Side-chain replacements in a minibinder for a Bro-N domain-containing protein

Target, a Bro-N domain-containing protein from Lactobacillaceae, or one domain of it: MEKTKLENWNGFEIRFVSVKDEWHAVLKDVAEALNYRDAFNAGKYLPEKYKGTTFWSTPGGTQELITVSEVGLYRLISRSNKPEAQEFQDWIYNTIKQLRQSVGLEAYEAFRMLDKQKQREAMDIIKNGIDKPERRHYIKVNSIANKAIAMKYGYPKAIKKEDMTPQQVAERDEIAQEVAKLMTLNDKYGLDISVSDAIYSRYGK

Starting binder, 79 residues: ETEAEKRERRRMYRRARRKAKRARTGEEILDAMRAFAKVMMPMTPEDQNIYISILYVYMPSGLSPEDFAEEFYRLIAAA

The site on the target spans Lys181 to Arg202: two helices and their connecting loop, with nonpolar side chains set among charged ones. The binder faces it with helices 1 and 3 and a loop. All structures and outcomes are computed, not measured, and reflect how a structure prediction model rates each variant's interface.

Each trial alters the current lead, initially the starting binder, and is compared with it. Residues belong to the binder unless marked as the target's.

1. What comes of alanine in place of Arg17 in helix 1 and leucine in place of Val57 in helix 3? Prediction: the rank is about the same, and neither is kept. Arg17 only grazes target Asp192, so alanine gives up little. Leucine stays against target Arg202 but loses valine's contact with target Ser201.

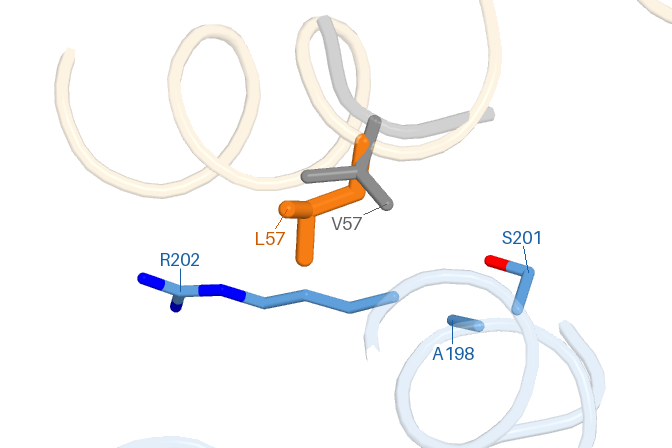
Leucine (orange) in place of Val57 (gray), with target Ala198, Ser201 and Arg202 (blue). Only one of the repeated predictions is pictured each time, with dashes for its possible hydrogen bonds; a bond that most other predictions lack is treated as absent in the text.

2. How about glutamine in place of Thr44 in the loop and alanine in place of Ile54 in helix 3? Prediction: the pair ranks higher and is kept. Position 44 loses its backbone hydrogen bond to target Tyr189, while alanine still touches target Leu182. Tyr51 gains packing on target Leu182 and hydrogen bonds to target Leu185 and Asn186, though Arg14 loses its salt bridge to target Asp192. Alanine may make room for Tyr51, but neither replacement is tested alone.

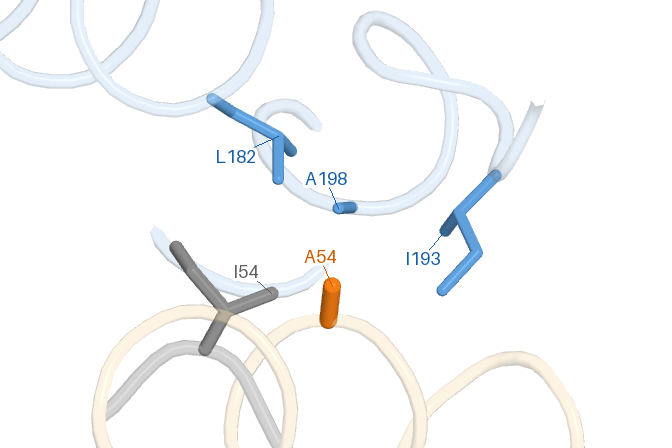
Alanine in place of Ile54, with target Leu182, Ile193 and Ala198.

3. What does leucine in place of Tyr58 in helix 3 do? Prediction: binding is more likely, by the model, and this becomes the current lead. Tyrosine has no lasting contact, whereas leucine rests against target Asp197 and Ala198, and Ser53 gains hydrogen bonds to target Arg202. The smaller nonpolar side chain probably fits this target helix better.

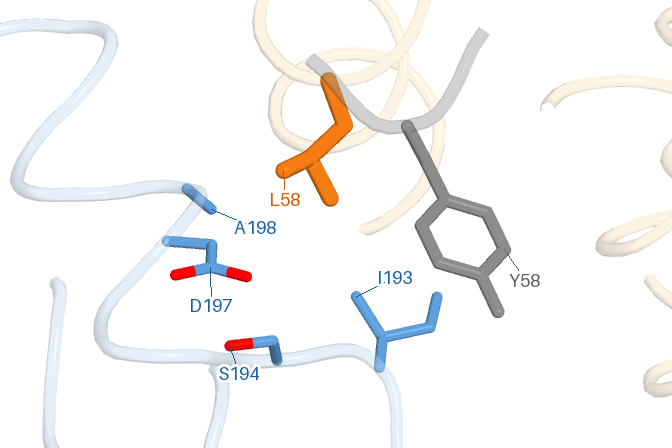
Leucine in place of Tyr58, with target Ile193, Asp197 and Ala198.

4. What follows from phenylalanine in place of Tyr13 in helix 1? Prediction: the rank hardly moves, so tyrosine stays. The ring still covers target Leu191 and Ile193. Hydrogen bonds to target Asp192 and Ile193 disappear with the hydroxyl, suggesting they contribute little.

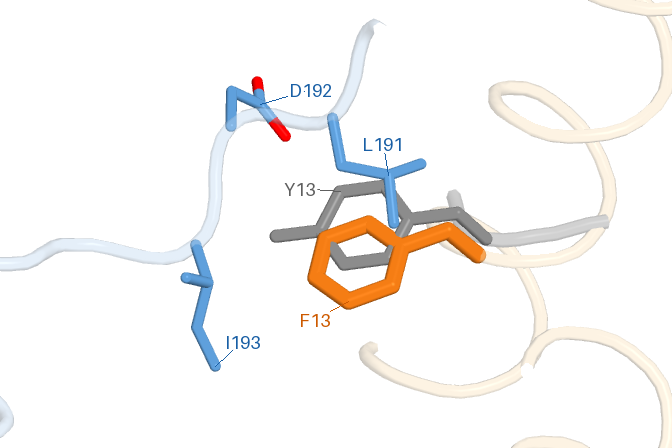
Phenylalanine in place of Tyr13, with target Leu191, Asp192 and Ile193.

5. How does valine in place of Gln44 in the loop fare? Prediction: it ranks far lower and is dropped. Glutamine only brushes target Lys188 and Tyr189, and the model cannot place the variant reliably, so contacts do not explain this. Since the similarly shaped threonine allows docking, the position may need polarity.

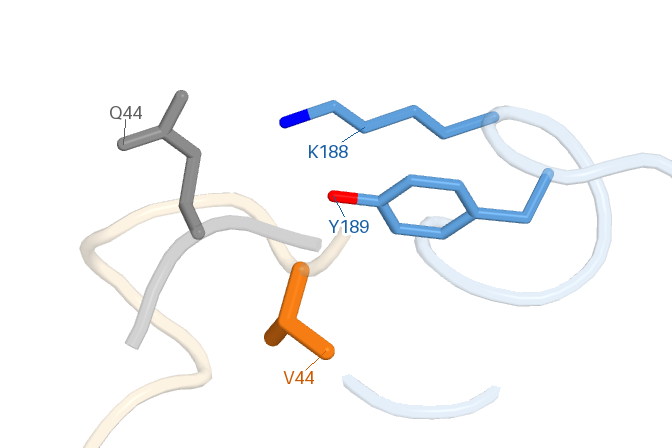
Valine in place of Gln44, laid onto the current lead's pose, with target Lys188 and Tyr189.

6. What happens with asparagine in place of Leu58 in helix 3? Prediction: the model finds binding far less likely, and leucine stays. Asparagine touches target Ala198 but no longer target Asp197, and Tyr13 and Ser53 lose hydrogen bonds. A polar amide seems a poor match for the surface leucine covers.

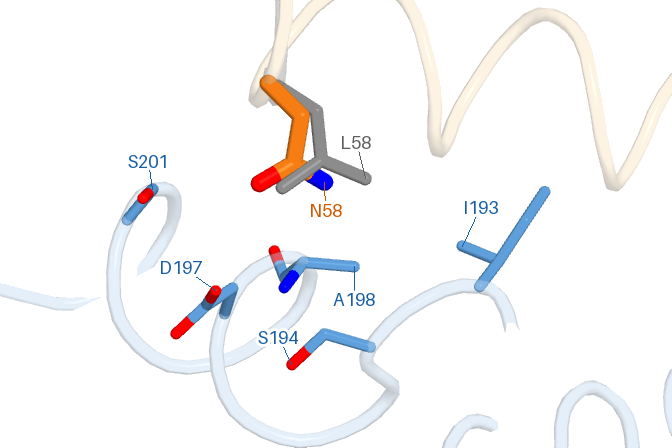
Asparagine in place of Leu58, with target Asp197, Ala198 and Ser201.

7. What about valine in place of Arg9 in helix 1 and phenylalanine in place of Asp47 in helix 3? Prediction: the pair ranks far lower and is discarded. In the current lead, both positions hydrogen-bond to target Tyr189, and Asp47 forms a salt bridge with target Lys188. Neither new side chain can do this, and the variant's placement is uncertain. This trial cannot separate their effects.

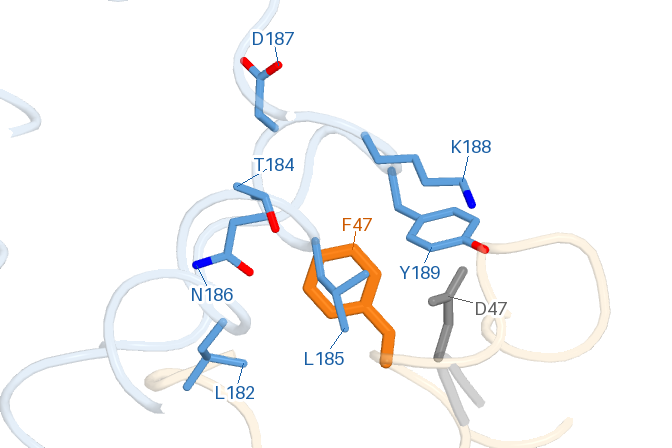
Phenylalanine in place of Asp47, laid onto the current lead's pose, with target Leu185, Lys188 and Tyr189.

8. In helix 3, what comes of leucine in place of Ile50 and serine in place of Tyr51? Prediction: the rank is roughly level, and neither is kept. Serine gives up tyrosine's hydrogen bonds and broad nonpolar contact, merely grazing target Leu185. Leucine keeps isoleucine's contacts and adds target Leu182, while Arg14 regains its salt bridge; these gains may compensate.

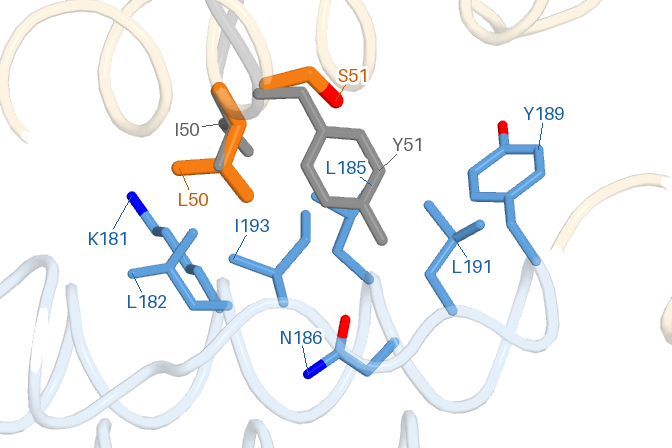
Leucine in place of Ile50 and serine in place of Tyr51, with target Lys181, Leu182, Leu185 and Asn186.

9. What does tyrosine in place of Met43 in the loop do? Prediction: this variant is far less likely to bind, by the model, and is dropped. Methionine lies against target Tyr189; with tyrosine, no dependable arrangement emerges. A rigid ring may not fit where a flexible chain does.

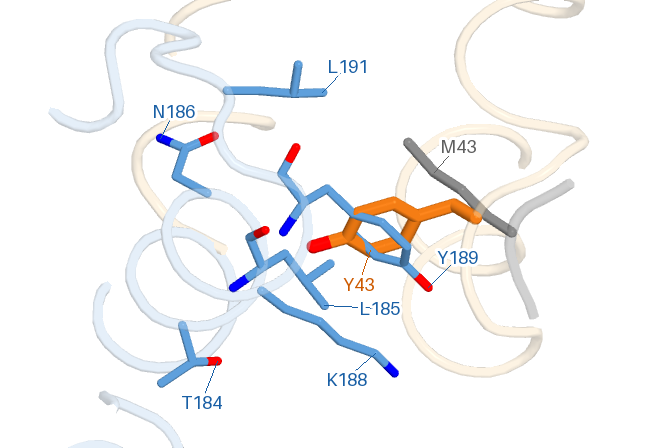
Tyrosine in place of Met43, laid onto the current lead's pose, with target Leu185, Tyr189 and Leu191.

10. How does aspartate in place of Val57 in helix 3 fare? Prediction: the rank is essentially unchanged, so valine stays. Both touch target Ala198 and Arg202. Aspartate adds a salt bridge to that arginine and a backbone hydrogen bond to target Ser201, while Ser53 loses its backbone bond. The cost of shedding water from the charge may offset the gains.

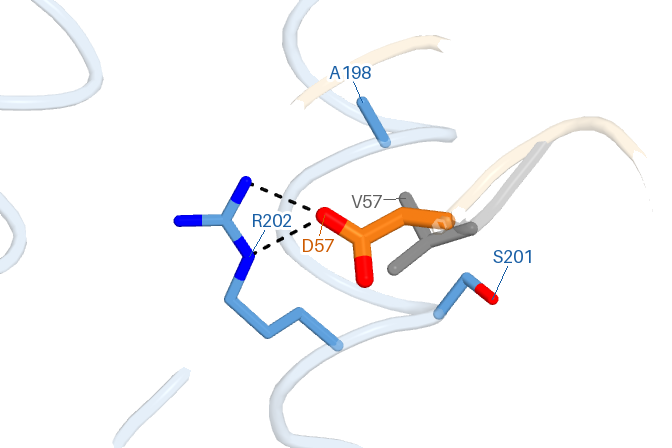
Aspartate in place of Val57, with target Ala198, Ser201 and Arg202.

11. What happens with valine in place of Met43 in the loop? Prediction: it ranks far lower, and methionine remains. The modelled complex is unreliable, but valine may be too short to reach target Tyr189. Together with trial 9, this suggests a need for both length and flexibility.

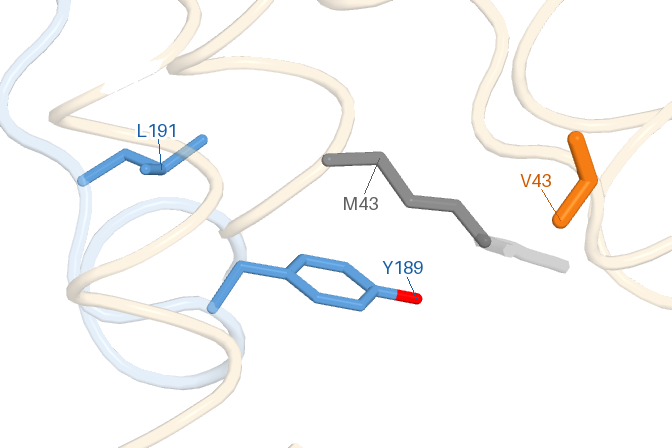
Valine in place of Met43, laid onto the current lead's pose, with target Tyr189 and Leu191.

12. How about histidine in place of Tyr13 in helix 1? Prediction: it ranks about level and is not kept. Like phenylalanine, histidine loses tyrosine's hydrogen bonds but stays against target Leu191 and Ile193. Ring packing appears to be this position's main job.

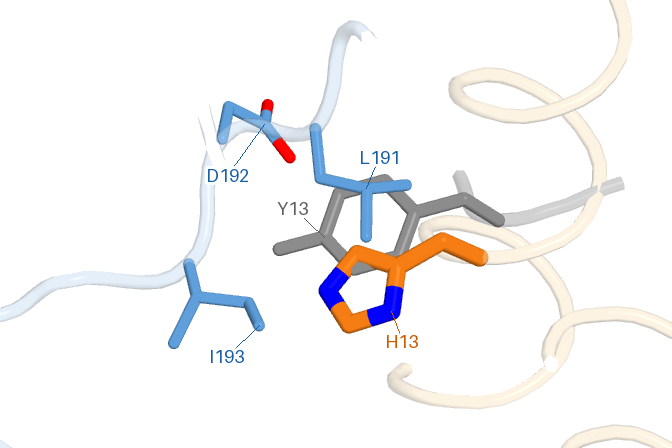
Histidine in place of Tyr13, with target Leu191, Asp192 and Ile193.

13. What follows from aspartate in place of Arg17 in helix 1? Prediction: the variant ranks lower and is set aside. In the current lead, Arg17 forms a salt bridge with target Asp192; aspartate makes no lasting contact. Because alanine is tolerated in trial 1, repulsion between like charges may matter more than the lost bridge.

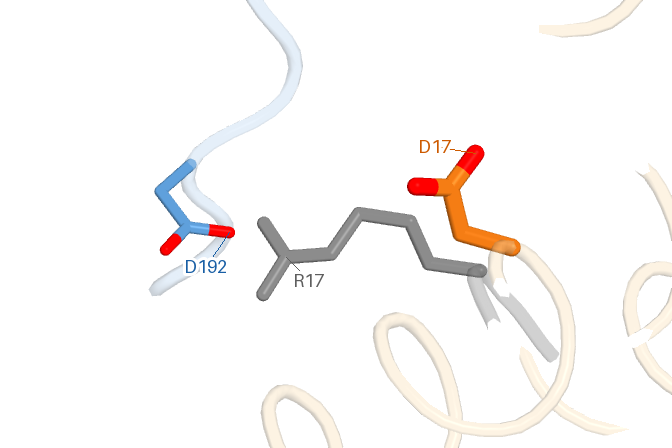
Aspartate in place of Arg17, with target Asp192.

14. What does phenylalanine in place of Asp47 in helix 3 do alone? Prediction: by the model, binding is far less likely, so aspartate stays. The ring cannot supply the salt bridge to target Lys188 or the hydrogen bond to target Tyr189, and docking becomes uncertain. This replacement could account for trial 7, leaving Arg9's importance unresolved.

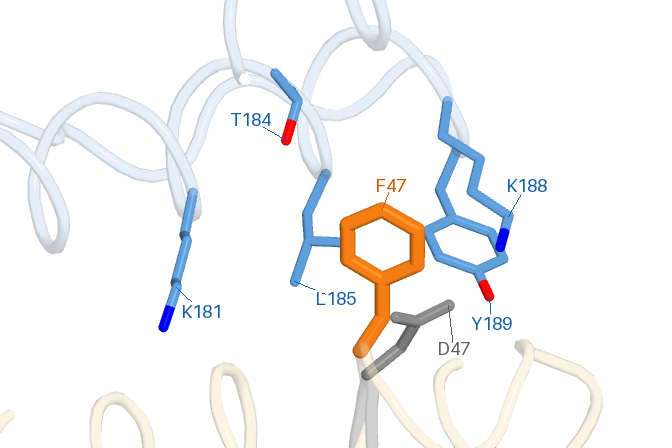
Phenylalanine in place of Asp47, laid onto the current lead's pose, with target Lys181, Leu185, Lys188 and Tyr189.

15. What comes of serine in place of Glu1 at the amino terminus? Prediction: it ranks higher and is kept. Neither residue holds a contact with the target, so there is no direct explanation. Along helix 1, Lys6 gains contacts with target Asp187 and Gly190, and Arg10 with target Asp192, while Tyr13 loses its hydrogen bonds.

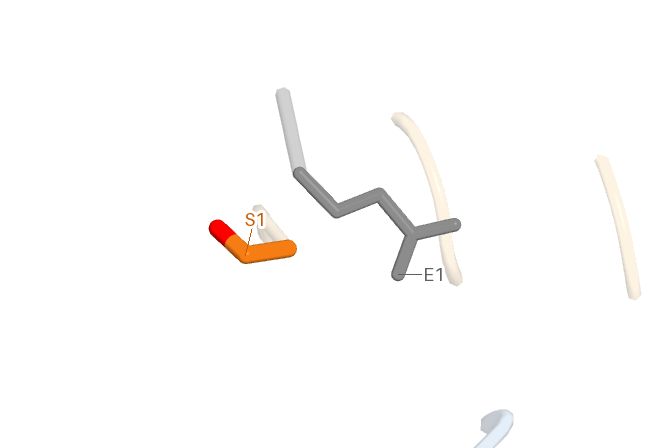
Serine in place of Glu1, with no target residue near enough to draw.

The best design overall carries Ser1, Gln44, Ala54 and Leu58. It ranks far higher than the start, with a confidently predicted interface.

Final binder: STEAEKRERRRMYRRARRKAKRARTGEEILDAMRAFAKVMMPMQPEDQNIYISALYVLMPSGLSPEDFAEEFYRLIAAA

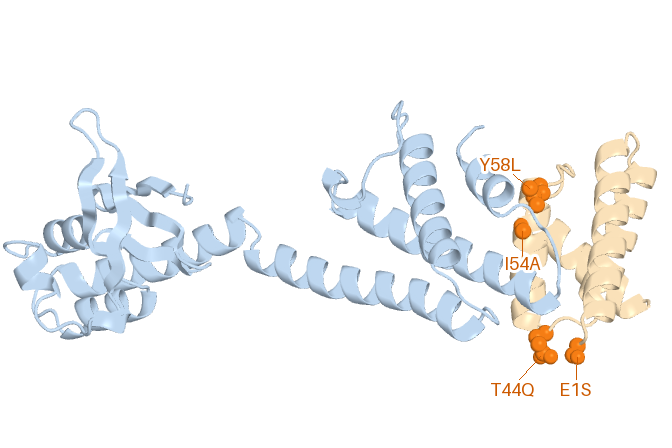
The final complex, with the target pale blue, the binder pale orange and the replaced side chains as orange spheres.

The predictions favor a binder anchored around target Lys188 and Tyr189, with aspartate at 47 for charge pairing and hydrogen bonding, flexible methionine at 43 and a polar residue at 44. They also favor leucine at 58 against target Asp197 and Ala198, alanine at 54 when paired with Gln44, and, for unclear reasons, serine at 1. Position 13 accepts each ring tried, and 57 accepts nonpolar or acidic side chains. They weigh against phenylalanine at 47, tyrosine or valine at 43, valine at 44, asparagine at 58 and a negative charge at 17, near target Asp192.